Fitting a nanobody to a DUF1801 protein

A glutamate at the end of a helix stands out on our target, a DUF1801 domain-containing protein from an Anaerolineales bacterium. The starting nanobody gathers several side chains around it. Every structure and binding outcome here is computed, not measured.

Target: MIKKTKLTGTQEVELYIEETDHPLKNEIIALRKIILALDSDITEHIKWNAPSFCVNGEDRFTFKLNSPQAVDIVFHRGAKVKVMPEGRLIEDPNGLLKWATNDRAVATFTNMNAIQNNEFILTELIKEWKKVTA

Starting nanobody: QVQLVESGGGLVQPGGSLRLSCAASGFTVDLVAAGWYRQAPGKQRELVARFSIYGPPRYADSVKGRFTISGDNAKNTVYLQMNSLKPEDTAVYYCNAVTFPDDTDDTIPHYWGQGTQVTVSS

Co-folded model of the target and the binder:
């Protein structure tokens, strides 16, 4: 049995990605790069059995990889219970996000072309989410 | 230095069994992933069985139900139990393991054994 050892958050994510057999592994890698490239203070680790990205130590963007047909990025405010905002936290004029609540939304990608075509939009959404949830 | 020592290969008749062992040693030998690969003459090295801290064991389709990968944390050893062996299982079997002995910034350190020959022949 292989035991879990103490790894850095980046080592955790790199190992997770290397060992995954997810059919969209290349898309996972591309989306990770987009998120990390946005700001040097974004950190990463494995939480909820997937790569998760933190701002100021709090999870804000988390992959959902349970479907072999999609890579979801969950935009959220972390594990702590917070007062629900009266409206959606950011504007999404291109409709890339599906909103579960005013503070929780999901971007879904099914192939590399979808990522490439929406990279600018996704980057702007991540910037705004990081800003309003700081 | 991390070292992998394989053993348990040999000549066996079809339908027989072998158990391969891969013993890991070194200063920081907490394995986070390990597996077995094989290479027959003239063919590419292929995954046989592998597991990590993030998932259950994975097997090549050609060995499912016949081979079982397992580990012994106390001995820092990875095993491949090979049952119902067939001539097409003939190959050199290589152990691969991952551990992070020190701060490495962006490279997954893979360690390989030298391989052990498995020959299945009447």
């Amino acid at each position: 049995m292989i035991k879990k050892t103490k790894l850095t958050g980046t080592q955790e994510v790199e190992l997770y990605i290397e060992e995954t057999d997810h059919p969209l592994k290349n898309e996972i890698i591309a989306l990770r790069k987009i998120i990390l490239a946005l700001d040097s203070d974004i950190t990463e680790h494995i939480k909820w059995n997937a790569p998760s990205f933190c701002v100021n130590g709090e999870d804000r963007f988390t992959f959902k990889l349970n479907s072999p047909q999609a890579v979801d990025i969950v935009f959220h405010r972390g594990a702590k219970v917070k007062v629900m905002p009266e409206g959606r936290l950011i504007e999404d004029p291109n409709g890339l996000l599906k909103w579960a609540t005013n503070d929780r939304a999901v971007a879904t990608f099914t192939n590399m072309n979808a990522i490439q075509n929406n990279e600018f939009i996704l980057t702007e959404l991540i910037k705004e989410w990081k800003k309003v949830t700081a | 230095q991390v070292q992998l020592v394989e053993s348990g290969g040999g000549l066996v008749q079809p339908g027989g069994s072998l158990r391969l062992s891969c013993a890991a040693s070194g200063f920081t030998v907490d394995l986070v992933a390990a597996g077995w690969y094989r290479q027959a003459p003239g063919k590419q090295r292929e995954l046989v069985a592998r597991f990590s801290i993030y998932g259950p064991p994975r097997y090549a389709d050609s060995v499912k139900g016949r081979f079982t990968i397992s580990g012994d944390n106390a001995k820092n050893t990875v095993y491949l139990q090979m049952n119902s062996l067939k001539p097409e299982d003939t190959a050199v079997y290589y152990c691969n393991a991952v551990t992070f002995p020190d701060d490495t910034d962006d490279t997954i350190p893979h360690y390989w054994g030298q391989g052990t020959q498995v020959t299945v022949s009447s």

Numbering is sequential along each chain, with no antibody scheme. That glutamate is target E19, and the site takes in its helix and the N-terminal loop. Each step makes a substitution in the incumbent, the best design so far.

1. D30→V replaces a CDR1 aspartate that forms a salt bridge with target K3. The variant is expected to bind on par with the incumbent, which stays. Valine finds no lasting contact, so the salt bridge appears dispensable.

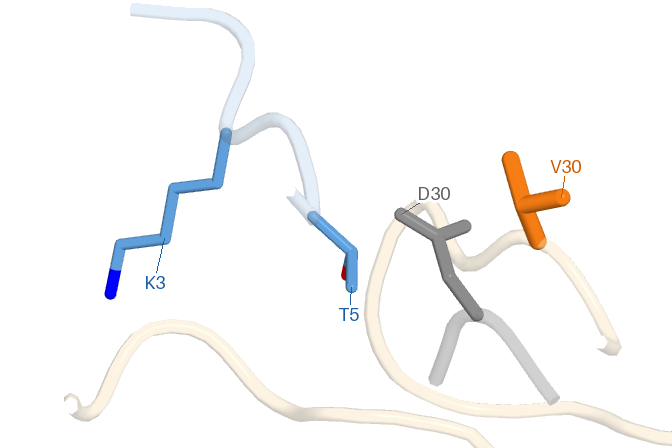
Binder D30→V near target K3 and T5, with the old side chain gray, the new one orange and target residues blue. Only one of the repeated predictions is pictured each time, with dashes for its possible hydrogen bonds; the text counts only contacts that most of the models share.

2. Y54→H changes a CDR2 tyrosine nestled among target E12, L15, Y16 and I46. All told, the variant is predicted to bind far more weakly. It cannot be placed reliably on the target. Histidine is smaller and more polar, and probably fills this largely hydrophobic patch poorly.

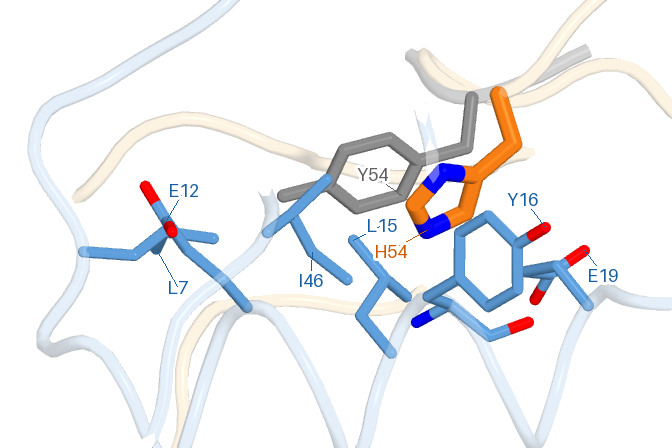
Y54→H laid onto the incumbent's pose, with target L7, E12, L15, Y16, E19 and I46.

3. R50→Q swaps a CDR2 arginine that lies against target E19 and forms a salt bridge with it. With this substitution, modelled binding is badly compromised. No dependable pose emerges. Glutamine can hydrogen-bond, but it likely lacks the reach and positive charge that suit the glutamate.

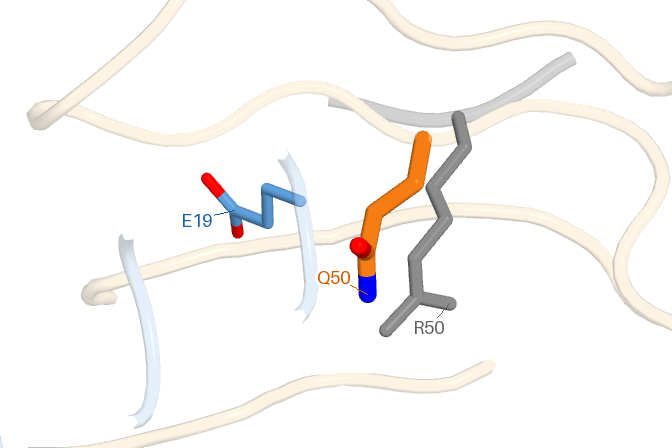
R50→Q beside target E19.

4. T104→V alters a CDR3 threonine that only grazes target Q11. The model expects essentially unaltered binding, and the incumbent stays. Valine grazes Q11 too, suggesting that the hydroxyl matters little. Elsewhere, binder V32, I53 and G71 lose contacts with target T5, K4 and M1, respectively, at no evident cost.

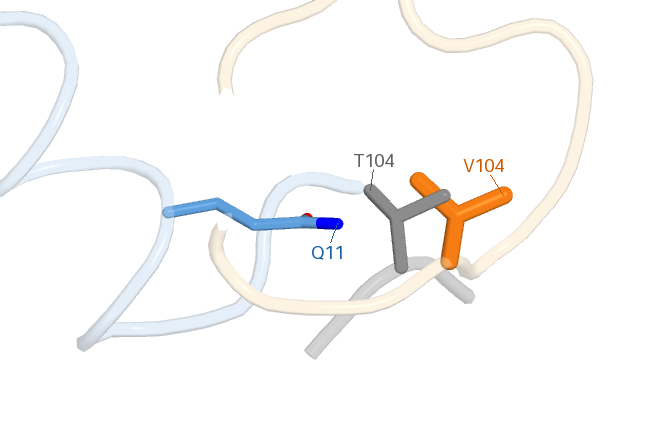
T104→V beside target Q11.

5. H110→N replaces a CDR3 histidine that rests against target E18 and hydrogen-bonds to it. Affinity is estimated to be far lower than the incumbent's. The complex has no trustworthy arrangement. Asparagine also donates hydrogen bonds, so the ring's reach and flat surface may be what count.

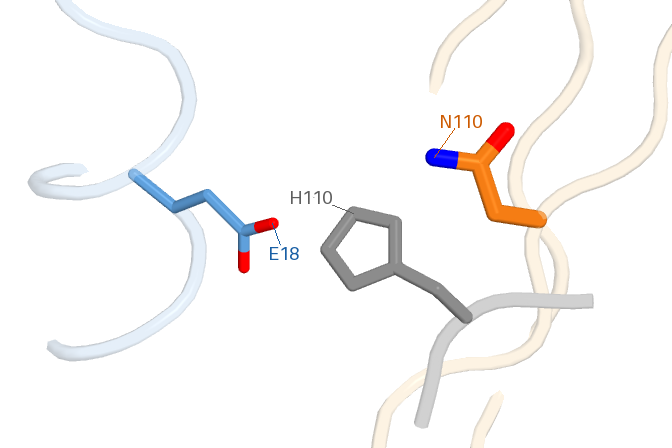
H110→N beside target E18.

6. G55→Y adds a side chain at a CDR2 position with no persistent target contact. With it in place, predicted binding rises, and the variant becomes the incumbent. The tyrosine lies against target Y16, E19 and T20, hydrogen-bonding to T20 and the Y16 backbone. This added surface seems to outweigh the losses: binder R58 gives up its E19 salt bridge and D21 contact, and G71 its backbone bond to M1.

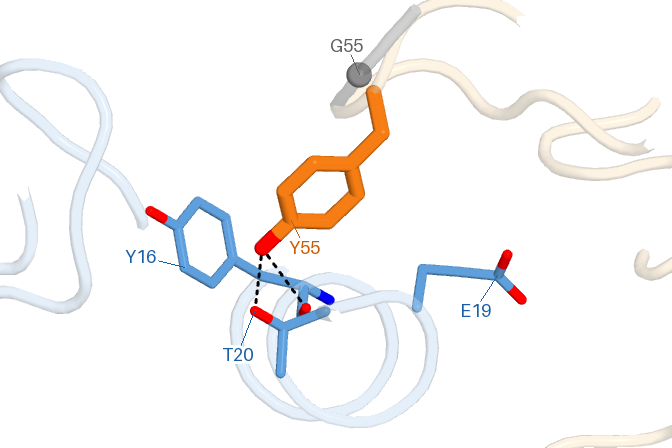
G55→Y with target Y16, E19 and T20.

7. F100→N replaces a CDR3 phenylalanine that leans on target L7 and Q11. The variant is predicted to show weaker binding than the incumbent, so it is dropped. Asparagine hydrogen-bonds to the backbone of target K4 and K6 and touches T5 and K6. Binder P101 picks up L7 and I108 picks up Q11, while I108 and H110 lose packing against E18. The new polar bonds apparently do not repay the lost ring and the rearrangement.

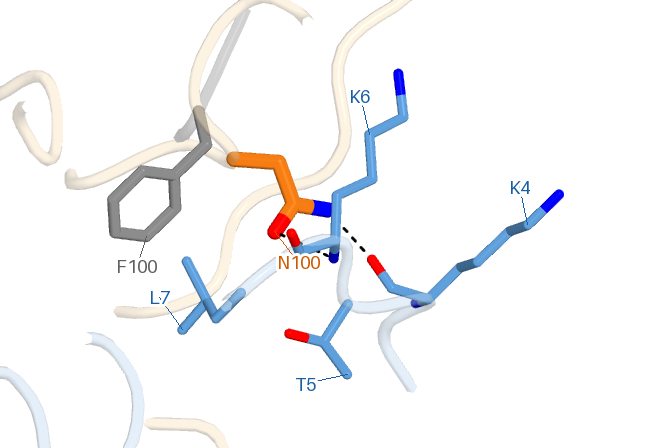
F100→N with target K4, T5, K6 and L7, the old binder laid onto the new pose.

8. R58→L changes a CDR2 arginine that now hydrogen-bonds to the backbone of target E19. All told, the variant is computed to bind far more weakly. Its pose is unresolved. Leucine's side chain cannot donate that bond, and losing a positive charge near an acidic helix may also hurt.

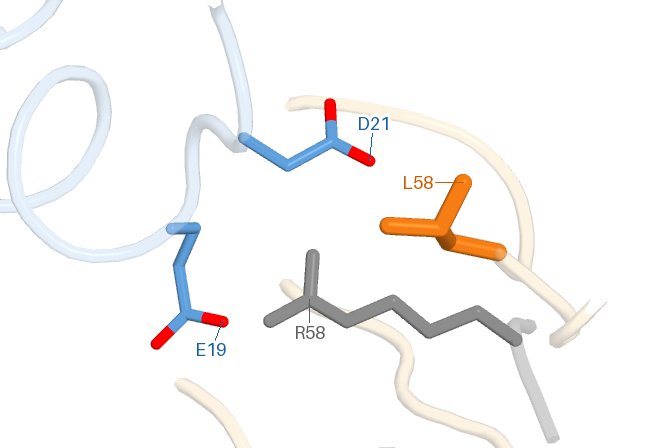
R58→L near target E19 and D21.

9. I108→V trims a CDR3 isoleucine that sits against target E14 and E18. With this substitution, binding is expected to improve, and the variant takes over as the incumbent. Valine keeps those contacts and adds target L15. The shorter side chain may let the loop settle closer to the helix.

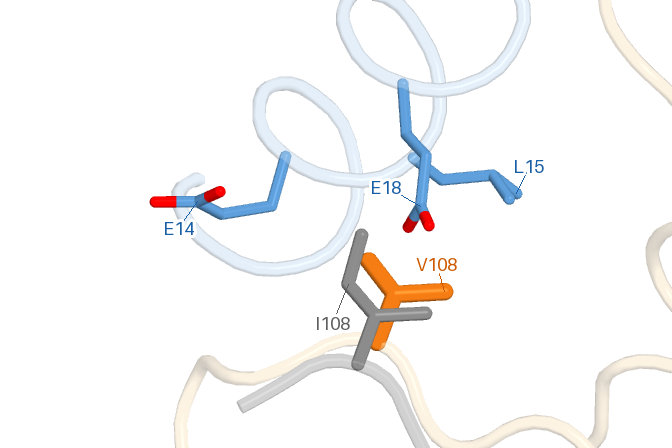
I108→V with target E14, L15 and E18.

10. R50→P replaces the arginine that still forms a salt bridge with target E19. The model expects sharply diminished binding. It settles on no convincing pose. Proline may distort the backbone, but glutamine fared badly too, so the lost charge pairing is the simplest shared explanation.

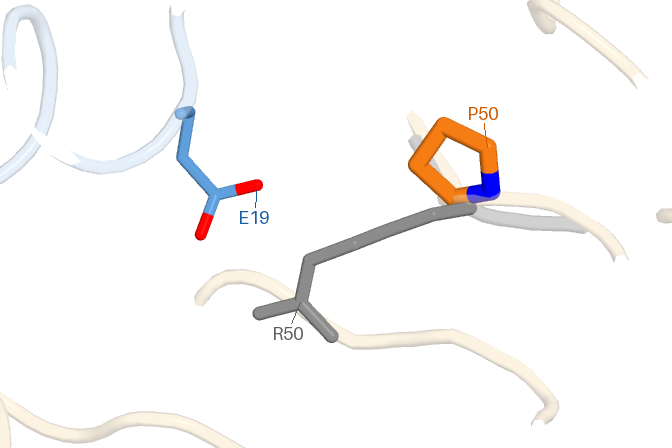
R50→P laid onto the incumbent's pose, with target E19.

11. D30→H changes an aspartate that by now only brushes target K3 and T5. Affinity is estimated to be close to that of the incumbent, which is kept. Histidine rests against T5. Together with the valine result, this suggests a tolerant position at the rim.

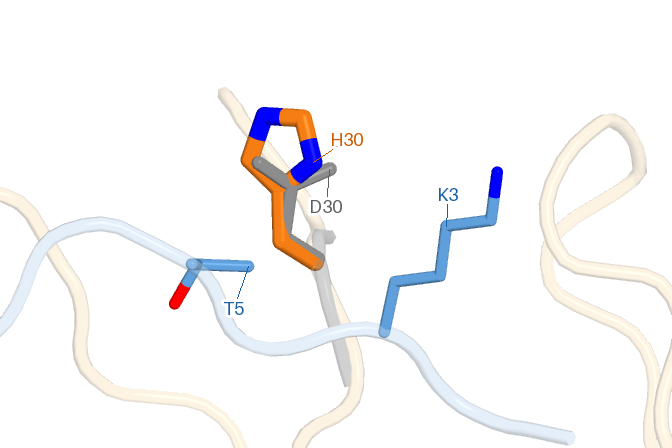
D30→H near target K3 and T5.

12. D103→P replaces a CDR3 aspartate with no stable target contact. With proline in place, computed binding rises, making this the incumbent. Proline itself just skims target T8 and Q11. However, binder D102 gains a backbone hydrogen bond to Q11, F100 reaches L15 and D30 reaches K4, while V32 loses T5. Proline may steady the loop in a useful shape, and removing a negative charge could also help near the acidic helix.

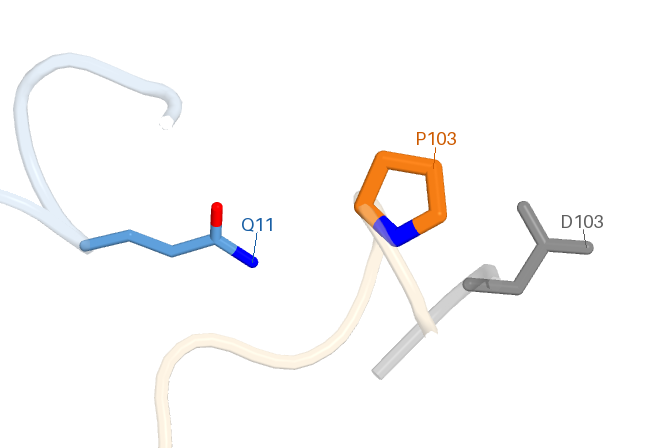
D103→P near target Q11.

13. V32→F enlarges a CDR1 valine that touches target L15. The variant is predicted to show far weaker binding than the incumbent. No credible complex is found. Binder I53, Y54, F100 and V108 also surround L15, so there is probably no room for another ring.

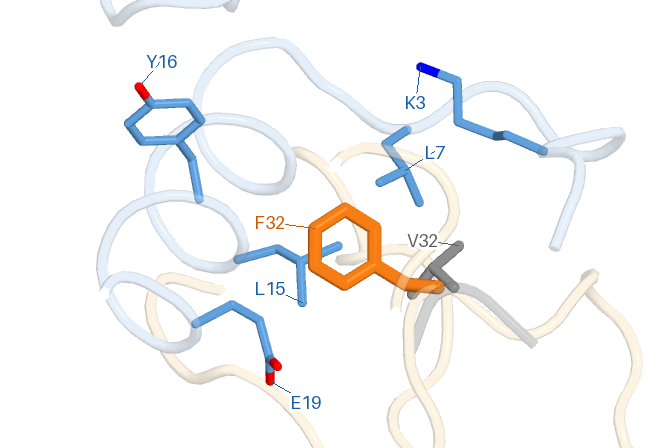
V32→F laid onto the incumbent's pose, with target K3, L7, L15, Y16 and E19.

14. V108→H replaces the valine lying across target E14, L15 and E18. All told, the variant is expected to bind much more weakly. Histidine keeps E14 and E18, and even hydrogen-bonds to E18, but loses L15. The binder's D30 contact with K4 and D102 bond to Q11 also disappear. Since valine outranks both isoleucine and histidine, a small nonpolar group seems to fit best.

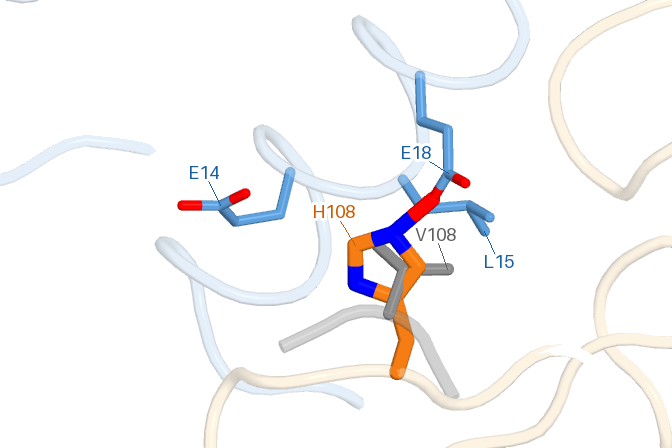
V108→H with target E14, L15 and E18.

15. F51→P changes a CDR2 phenylalanine that now touches target M1. With this substitution, predicted binding is severely compromised. The variant's placement is uncertain. A contact with the target's very tip hardly explains so large an effect; proline may instead disrupt the strand leading into the CDR2 loop.

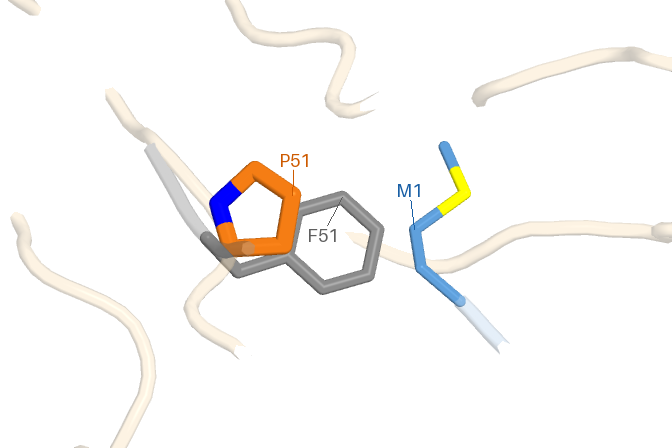
F51→P laid onto the incumbent's pose, with target M1.

The best design overall carries G55→Y + I108→V + D103→P. It is predicted to bind far better than the starting nanobody, and its interface is modelled with confidence.

Final nanobody: QVQLVESGGGLVQPGGSLRLSCAASGFTVDLVAAGWYRQAPGKQRELVARFSIYYPPRYADSVKGRFTISGDNAKNTVYLQMNSLKPEDTAVYYCNAVTFPDPTDDTVPHYWGQGTQVTVSS

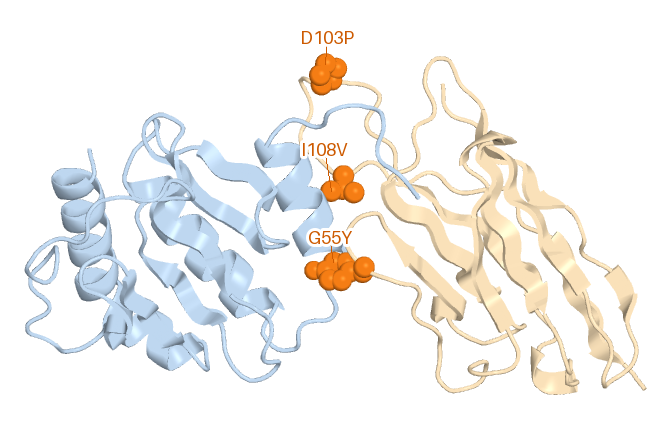
The final complex, with the target pale blue, the binder pale orange and side chains that differ from the start as orange spheres.

So what does this target want? The predictions favor a binder that covers the helix's hydrophobic surface and gives its glutamates suitable partners. Binder R50 supplies a positive charge for target E19, R58 a hydrogen bond to that residue's backbone, and H110 a hydrogen-bonding ring for E18.

They also favor large aromatics at binder positions 54, 55 and 100: Y54 among target L15, Y16 and I46, Y55 against Y16 and T20, and F100 over L7, Q11 and L15. Binder positions 32 and 108 do best with compact valines beside target L15. Proline suits position 103, probably by shaping CDR3, while positions 30 and 104 tolerate the substitutions tried.

The predictions argue against removing either arginine, shortening H110, putting proline at binder position 51 or crowding target L15. They also discourage trading a well-fitted nonpolar side chain for a polar one, even when it brings a new hydrogen bond.